The starting design was a 121-residue nanobody (VHH) that rested all three of its CDR loops on a largely helical surface of the target, the PTS system fructose subfamily IIA component from Acidithiobacillus. All structures and effects on binding described here were computed, not measured in a laboratory.

Target sequence: MNRIVLLTHSGLGRGFLSVLEHIYGAVPDAVELREIGADSDLEWEKAQLRQRIGQLAPGEALLILTDLFGATPTNIVPVEMLGARARMVTGVNLPMLLRALSRRDMPVQPWLDAVLAGAHEGIRAFPHKRGNFPS

Starting nanobody: QVQLVESGGGLVQPGGSLRLSCAASGIDFALFAAGWYRQAPGKQRELVARSWPAGKLDYADSVKGRFTISRDNDKSTVYLQMNSLKPEDTAVYYCNIIGIDPDTFRDIDSWGQGTQVTVSS

Here is the predicted structure of the unmutated complex.
């Protein structure tokens, strides 16, 4: 089963969880939260992420959704452990997260593709121009 | 397109039981809250029970202990078991599906056609 870690600056990830609670009645079991604040022990957080990736059961996959490329929550992800079963996407938005949840039953690569598509499909600029959004 | 097919209504004696069913299609049912509302003549429509995707259940105070909502995500169906029925339960019962469609990101708030429940001696 595909699982999701929200890894964000303090405050942002819990905001996403509050919206999930509103939509689903509770935070879905597949979603885990890690927030990084000024007082966070970054080496401990890195170690926890390594442990989490290492504890994936056979057939499980993990998608780490971070808030900002180049910032601390992204920078502490153990990129050496990313691969077939553990992936990261930066710049999380609500469409991305909703698509990540709804498509959890897919194999990892199609799942990642759907997540990225959802993130972009949920972004629109106004005033609307003909042909600006892929159908 | 969301479609809701309700069944199970009818005429029953006080103290009797009925089981309502609502089969949903056109959505990934497991992702949506599913529930029942009722409307008696001359009254506002009211929530009876709701089953949330994450397992939370809501009940109106007037039906607690007598009605049980359940869902079967594999069959895309929500059920309302109604026991110890009273004349005041007489109403049209409506299935309702609510949530966000993850493919379009639009709100879904869809209603069935209603099924009549009449409790009289």
């Amino acid at each position: 089963m595909n699982r999701i870690v929200l890894l964000t600056h303090s405050g942002l990830g819990r905001g996403f969880l509050s919206v999930l609670e509103h939509i689903y009645g509770a935070v879905p079991d597949a979603v885990e939260l890690r927030e990084i604040g000024a007082d966070s022990d970054l080496e401990w957080e890195k170690a926890q992420l390594r442990q989490r990736i290492g504890q994936l059961a056979p057939g499980e996959a993990l998608l780490i959704l971070t808030d900002l490329f180049g910032a601390t929550p992204t920078n502490i992800v153990p990129v050496e452990m990313l691969g077939a079963r553990a992936r990261m996407v930066t710049g999380v938005n609500l469409p991305m997260l909703l698509r990540a949840l709804s498509r959890r039953d897919m194999p990892v690569q199609p799942w990642l593709d759907a997540v990225l598509a959802g993130a972009h499909e949920g972004i629109r600029a106004f005033p609307h121009k003909r042909g600006n959004f892929p159908s | 397109q969301v479609q809701l097919v309700e069944s199970g209504g009818g005429l029953v004696q006080p103290g009797g039981s009925l089981r309502l069913s609502c089969a949903a299609s056109g959505i990934d049912f497991a992702l949506f809250a599913a529930g029942w509302y009722r409307q008696a003549p001359g009254k506002q429509r009211e929530l009876v029970a709701r089953s949330w995707p994450a397992g939370k259940l809501d009940y109106a105070d007037s039906v607690k202990g007598r009605f049980t909502i359940s869902r079967d995500n594999d069959k895309s169906t929500v059920y309302l078991q109604m026991n110890s029925l009273k004349p005041e339960d007489t109403a049209v019962y409506y299935c309702n599906i609510i949530g966000i469609d993850p493919d379009t990101f639009r709100d879904i708030d869809s209603w069935g056609q209603g099924t009549q429940v009449t409790v009289s001696s």

Residues are numbered sequentially along each chain, not by an antibody scheme. In CDR2, Trp52, Pro53 and Ala54 gathered around target Tyr24, at the end of a helix, while Leu31 of CDR1 lay against target Ser102. In CDR3, Ile100 touched target Ile23 and Leu98, Pro102 and Asp103 met the helix bearing target Arg99 and Arg103, and Phe105 covered a patch around target Pro95 and Gly118. This design was the first lead.

## Trial 1: D28N+P53A

Binder Asp28, in CDR1, only grazed target Ser102, and Pro53 rested on target Tyr24. Changing them to asparagine and alanine was predicted to be neutral, and the lead stayed. Asn28 had no steady contact and Ala53 just brushed the tyrosine, suggesting that neither original side chain contributed much.

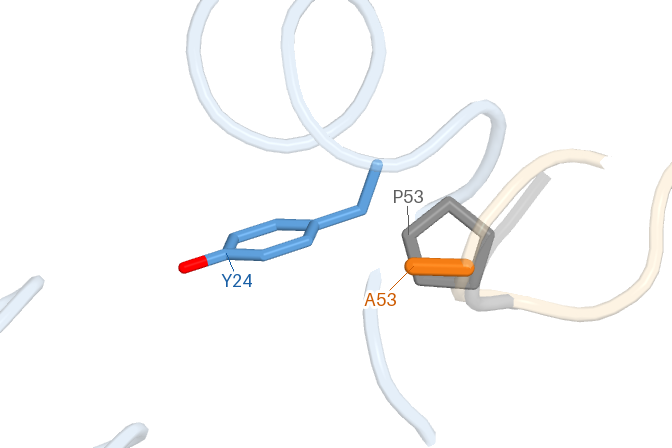
P53A beside target Tyr24, with the old side chain in gray, the new one in orange and target residues in blue. Dashes in these pictures mark polar contacts in a single prediction; some don't hold up in repeat predictions, and the text doesn't count them.

## Trial 2: P102I

Isoleucine replaced binder Pro102, which lay against target Ser102 and made a backbone hydrogen bond to target Arg99. The variant scored below the current lead. It could not be placed reliably, so contacts offered no explanation, though proline's rigidity may have helped shape CDR3.

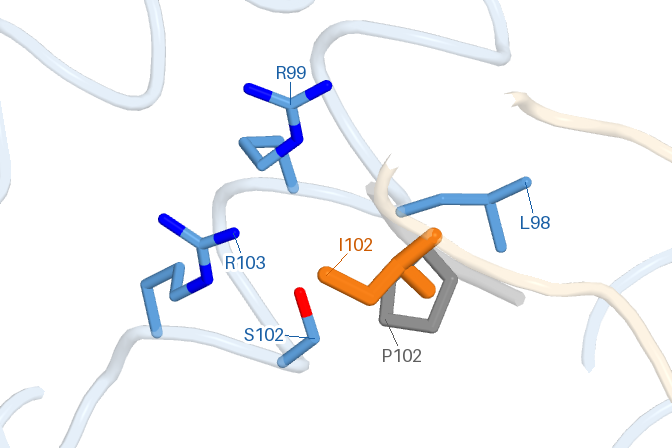
P102I with target Leu98, Arg99, Ser102 and Arg103.

## Trial 3: D103L+F105Y

Binder Asp103 formed a salt bridge with target Arg103, and Phe105 covered target Pro95, Gly118, Glu121 and Gly122. Leucine and tyrosine in their places were predicted to be strongly deleterious. No dependable pose emerged. Losing the charge, adding a hydroxyl to the ring, or both could have been responsible.

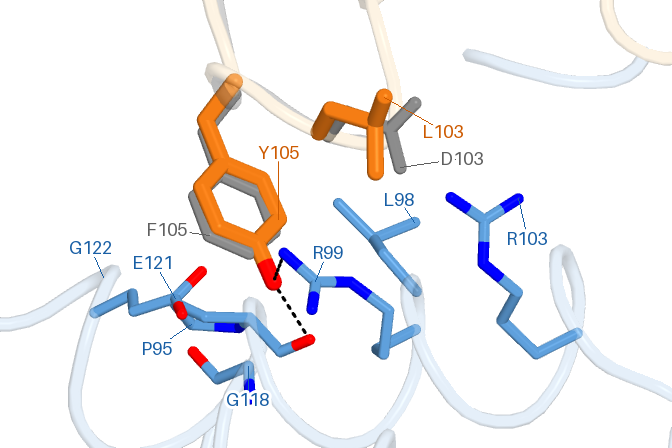
D103L+F105Y among target residues including Pro95, Arg99, Arg103 and Gly118.

## Trial 4: W52L+P53L

Two leucines went into CDR2, where Trp52 spanned target Ile23, Tyr24 and Gly25, and Pro53 touched the same tyrosine. This pair scored far below the current lead, and its placement was uncertain. Leucine probably could not cover the surface that the broad indole did, although the proline mutation may have shared the blame.

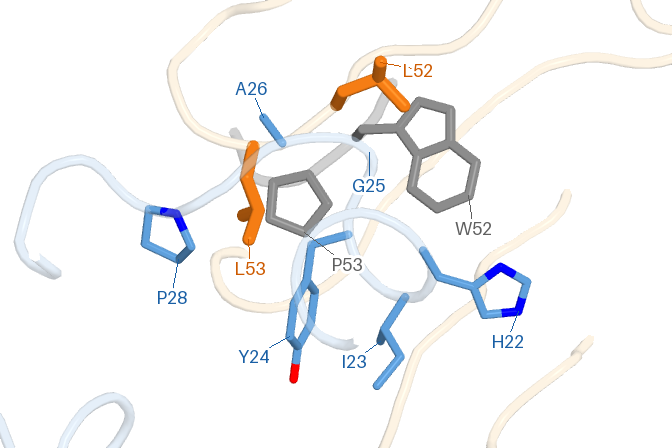
W52L+P53L beside target His22 through Ala26 and Pro28.

## Trial 5: D28N

This mutation, now on its own, removed the charge from binder Asp28, which skimmed target Ser102. It scored about level with the current lead and was not kept. Asn28 again found no steady partner, as might be expected at the rim of an interface.

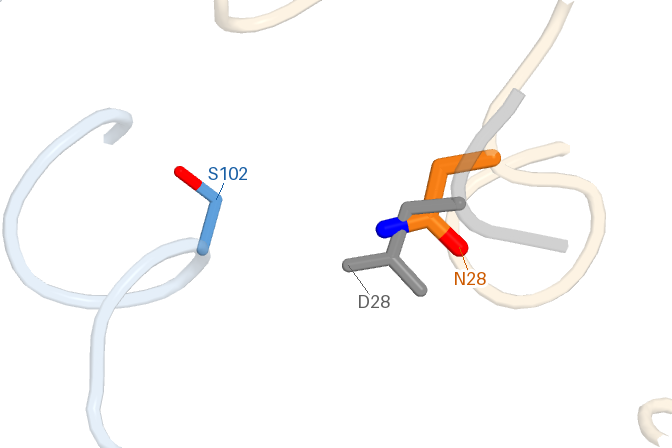
D28N near target Ser102.

## Trial 6: P102F+D103L

Phenylalanine and leucine replaced binder Pro102 and Asp103, which between them contacted target Arg99, Ser102 and Arg103. The result fell far below the current lead and gave no trustworthy pose. Bulky hydrophobic groups plausibly suited this polar, positively charged stretch poorly, but their separate effects were unresolved.

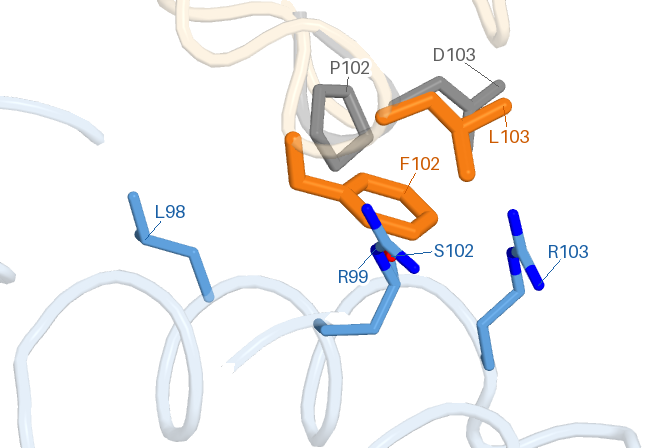
P102F+D103L laid onto the earlier design's pose, with target Leu98, Arg99, Ser102 and Arg103.

## Trial 7: D28E+D103S

Binder Asp28, barely in reach of target Ser102, was lengthened to glutamate, while binder Asp103, paired with target Arg103, became serine. The combination was predicted to be beneficial and became the current lead. Glu28 now formed the salt bridge with that arginine, and binder Ser103 hydrogen-bonded to it. Engaging one residue from two loops may explain the gain, though neither mutation was tested alone.

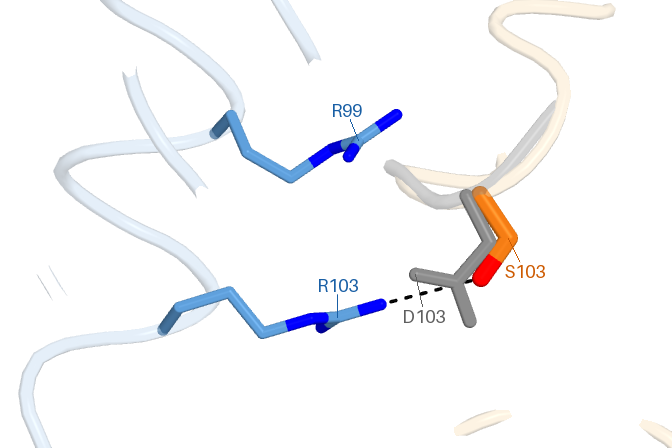
D103S with target Arg99 and Arg103.

## Trial 8: F105Y

A hydroxyl was added to binder Phe105, whose ring sat on target Pro95, Leu98, Gly118 and Gly122. The mutation was predicted to be deleterious. Yet Tyr105 gained hydrogen bonds to target Arg99 and to the backbone of Pro95 and Gly118. A polar group must shed water to enter an interface, and these bonds perhaps did not repay that cost.

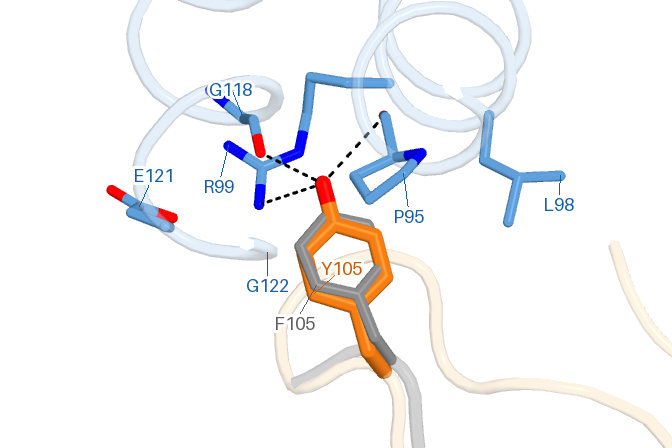
F105Y among target Pro95, Leu98, Arg99, Gly118, Glu121 and Gly122.

## Trial 9: A54F

Binder Ala54 touched target Tyr24 and Ala26 and shared a backbone-to-backbone hydrogen bond with the tyrosine. Phenylalanine here scored above the current lead and was carried forward. The hydrogen bond disappeared, but the ring lay against target Tyr24 and Pro28, and binder Phe105 gained contact with target Arg99. The larger nonpolar contact likely outweighed the lost bond.

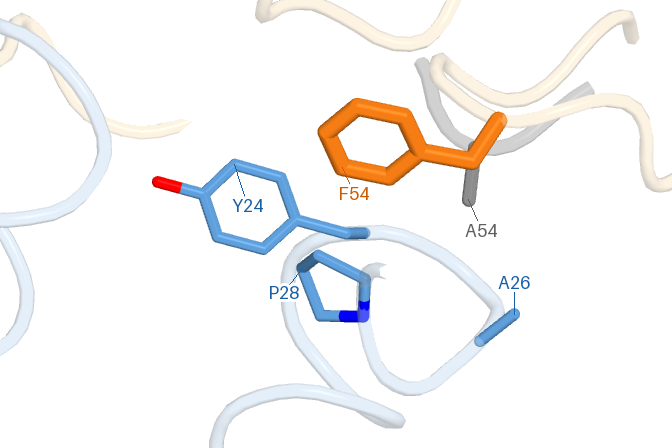
A54F with target Tyr24, Ala26 and Pro28.

## Trial 10: F105G

Glycine removed the side chain of binder Phe105, then in contact with target Pro95, Leu98, Arg99, Gly118, Glu121 and Gly122. The predicted effect was strongly deleterious, with no reliable pose. Glycines in a target helix leave room for a ring to settle close to the backbone, so the mutation probably vacated that space and may also have loosened CDR3.

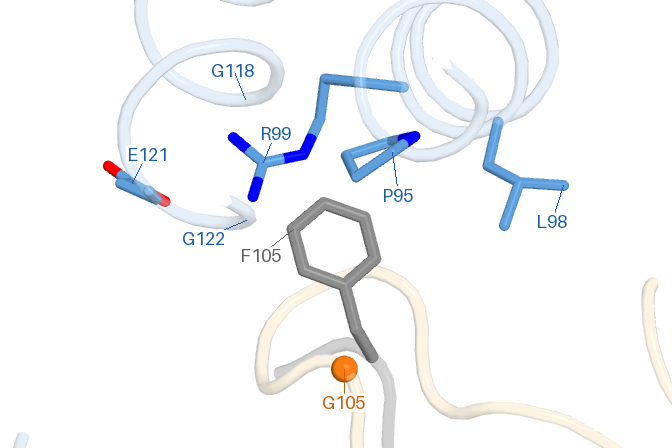
F105G laid onto the earlier design's pose, near target Pro95, Leu98, Gly118 and Gly122.

## Trial 11: L31W+S103D

Binder Leu31, resting on target Ser102, grew to tryptophan, and binder Ser103, hydrogen-bonded to target Arg103, returned to aspartate. Together they scored above the current lead and were both kept.

Trp31 reached target Tyr24 and Leu101. Asp103 formed salt bridges with target Arg99 and Arg103, a hydrogen bond to Ser102 and a backbone hydrogen bond to Arg99. Elsewhere in the binder, Glu28 lost its salt bridge, Ile100 gained a backbone hydrogen bond to target Tyr24, and Pro102 touched target Leu98 while switching its backbone bond from Arg99 to Ser102. The gain may have reflected a closer overall fit, and could not be assigned to either mutation.

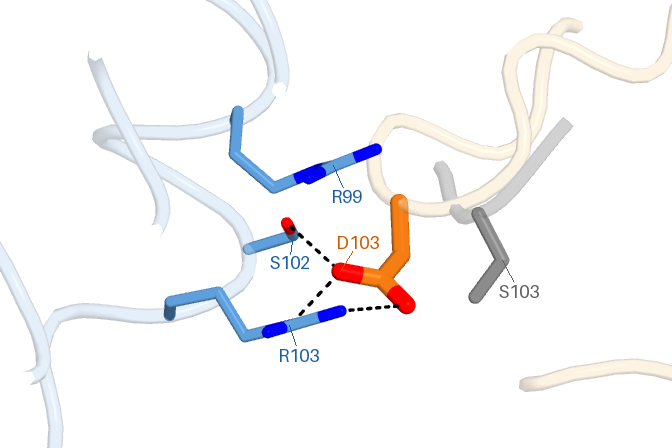
S103D with target Arg99, Ser102 and Arg103.

## Trial 12: E28N+W31F

In CDR1, asparagine replaced Glu28, now without a steady partner, and phenylalanine replaced Trp31, which bridged target Tyr24 and Leu101. The pair was predicted to be deleterious. Phe31 kept both contacts and added target Ser102, which Asn28 grazed, but binder Ile100 and Pro102 lost their newly gained backbone bonds. The larger ring may have helped seat CDR3, though its role was not isolated.

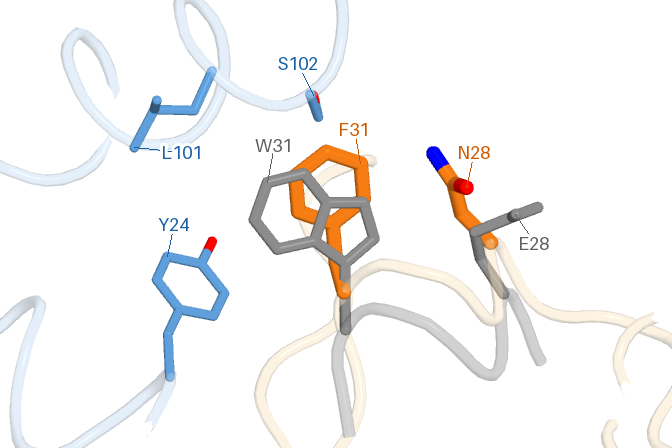
E28N+W31F with target Tyr24, Leu101 and Ser102.

## Trial 13: P102L

Binder Pro102, now against target Leu98 and Ser102 and backbone-bonded to the latter, became leucine. This scored below the current lead. Leu102 still touched the serine but bonded to target Arg99 instead. Although binder Glu28 regained its salt bridge, Asp103 lost its bridge to target Arg99 and its hydrogen bond to Ser102. As with isoleucine, removing proline may have altered the loop's shape.

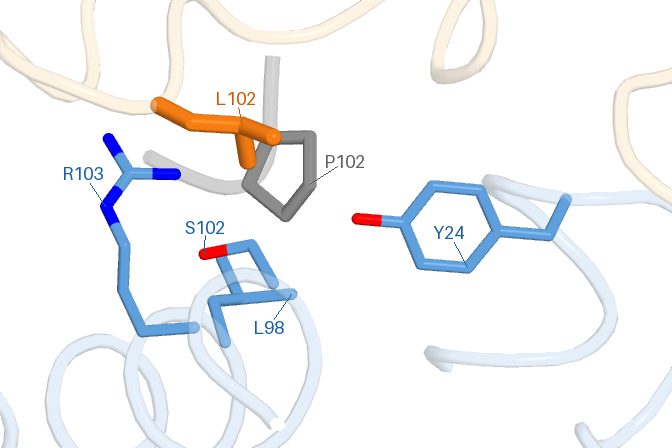
P102L with target Tyr24, Leu98, Ser102 and Arg103.

## Trial 14: P53A+F54S

Two CDR2 side chains were made smaller: Pro53, on target Tyr24, and Phe54, on target Tyr24 and Pro28. The variant scored far below the current lead. Ala53 still met the tyrosine, while Ser54 hydrogen-bonded to its backbone and touched target Ala26. Since P53A had been tolerated in trial 1, losing the aromatic ring was the likelier cause.

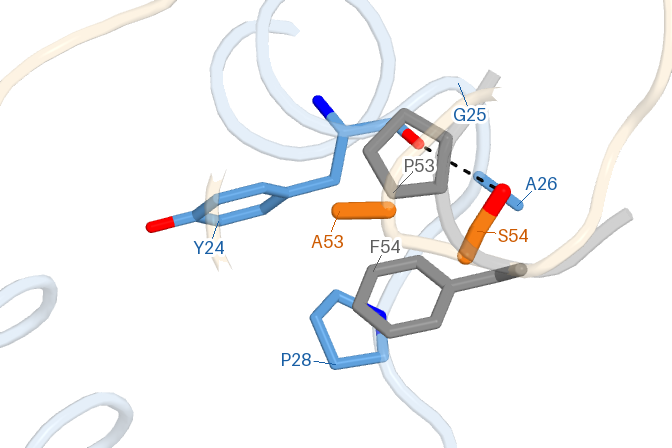
P53A+F54S with target Tyr24, Gly25, Ala26 and Pro28.

## Trial 15: D101E+F105Y

Binder Asp101, which brushed target Tyr24, became glutamate, and Phe105, on target Pro95, Leu98, Arg99 and Gly118, became tyrosine. These mutations were predicted to be deleterious. Glu101 made no lasting contact, and Tyr105 formed the same hydrogen bonds as in trial 8. That earlier result suggested the hydroxyl alone could account for the decline.

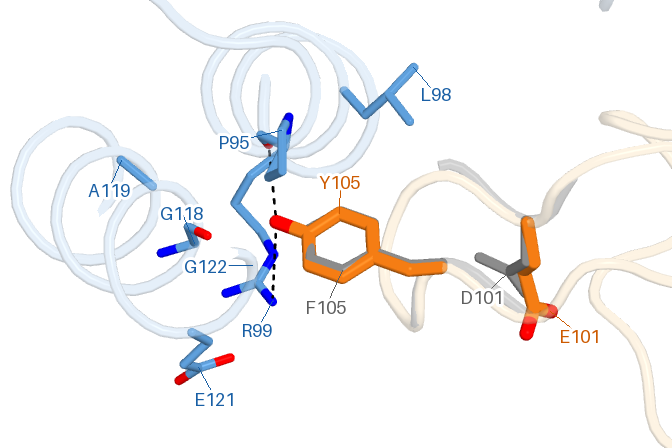
D101E+F105Y with target residues including Pro95, Leu98, Arg99 and Gly118.

## Trial 16: D103E

One methylene was added to binder Asp103, which bridged target Arg99 and Arg103 and hydrogen-bonded to Ser102. Despite its unchanged charge, the variant scored below the current lead. Glu103 kept the salt bridge to Arg103 and the backbone bond to Arg99, but lost the other bridge and the serine bond. The shorter side chain apparently placed its carboxylate better.

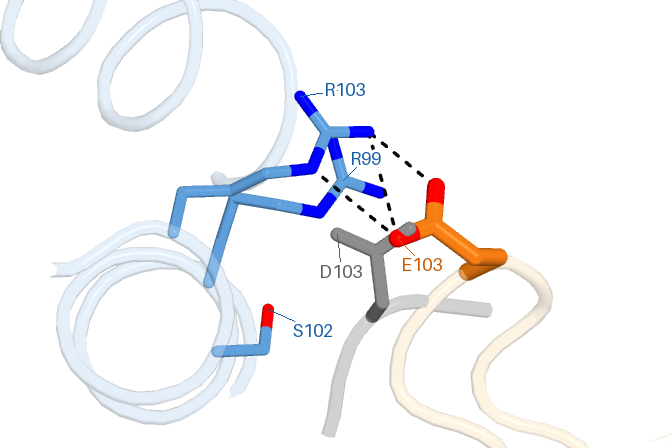
D103E with target Arg99, Ser102 and Arg103.

## Trial 17: I100S+D103Q

Serine replaced binder Ile100, which touched target Ile23 and made a backbone bond to Tyr24, while glutamine replaced Asp103, the partner of both target arginines. The pair was predicted to be strongly deleterious. Ser100 retained only the Ile23 contact, and Gln103 hydrogen-bonded to the arginines without forming salt bridges. Lost charge and reduced hydrophobic bulk could both have mattered.

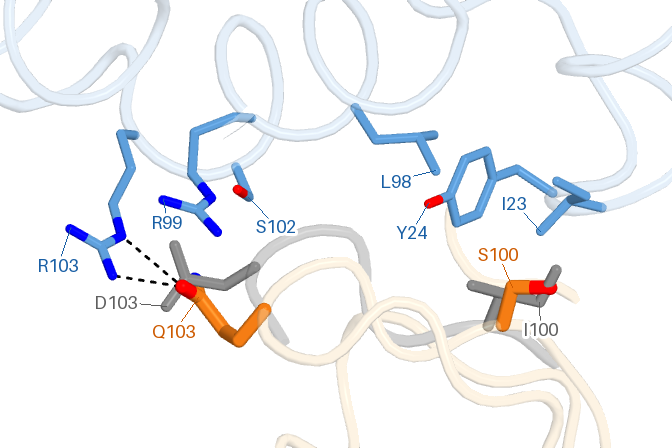
I100S+D103Q with target Ile23, Tyr24, Leu98, Arg99, Ser102 and Arg103.

## Trial 18: F54N+D101V

Binder Phe54, lying on target Tyr24 and Pro28, became asparagine, and Asp101, at the edge of that tyrosine, became valine. This design scored far below the current lead and could not be positioned with confidence. A penalty for losing the ring would agree with trials 9 and 14, although valine may have added to it.

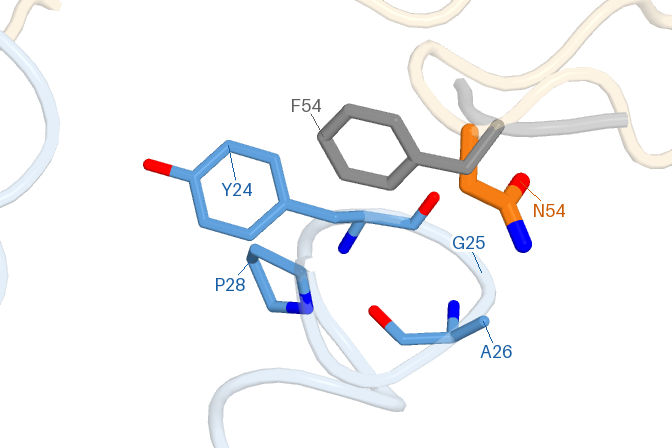
F54N with target Tyr24, Gly25, Ala26 and Pro28.

## The resulting design

The best design was the lead from trial 11, which carried D28E+L31W+A54F, position 103 having returned to aspartate. It scored far above the start, and its interface was predicted with moderate confidence.

Final nanobody: QVQLVESGGGLVQPGGSLRLSCAASGIEFAWFAAGWYRQAPGKQRELVARSWPFGKLDYADSVKGRFTISRDNDKSTVYLQMNSLKPEDTAVYYCNIIGIDPDTFRDIDSWGQGTQVTVSS

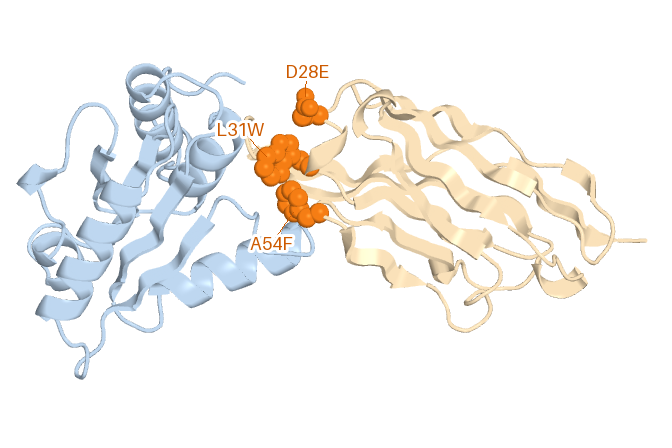
The whole final complex, with the target in pale blue, the binder in pale orange and the side chains that differ from the start as orange spheres.

Around target Tyr24, the predictions favored large aromatic side chains on the binder: Phe54 reaching toward target Pro28, Trp31 toward Leu101, and Trp52 over Gly25. Only Phe54 was supported by a single mutation, as the tryptophans were always changed alongside another residue. Binder position 28 appeared more forgiving, and position 53 tolerated alanine in the starting design.

In CDR3, the predictions favored phenylalanine at 105 for the patch around target Pro95 and Gly118, proline at 102 and, less certainly, isoleucine at 100 against target Ile23. At 103, the final design was best served by a short aspartate engaging target Arg99 and Arg103, although serine worked when Glu28 supplied a salt bridge.

The changes to avoid, by these predictions, were tyrosine or glycine at binder position 105, larger hydrophobic residues at 102, small polar residues at 54, and leucine, glutamine or even glutamate at 103. Extra hydrogen bonds did not make up for giving up a well-placed phenylalanine.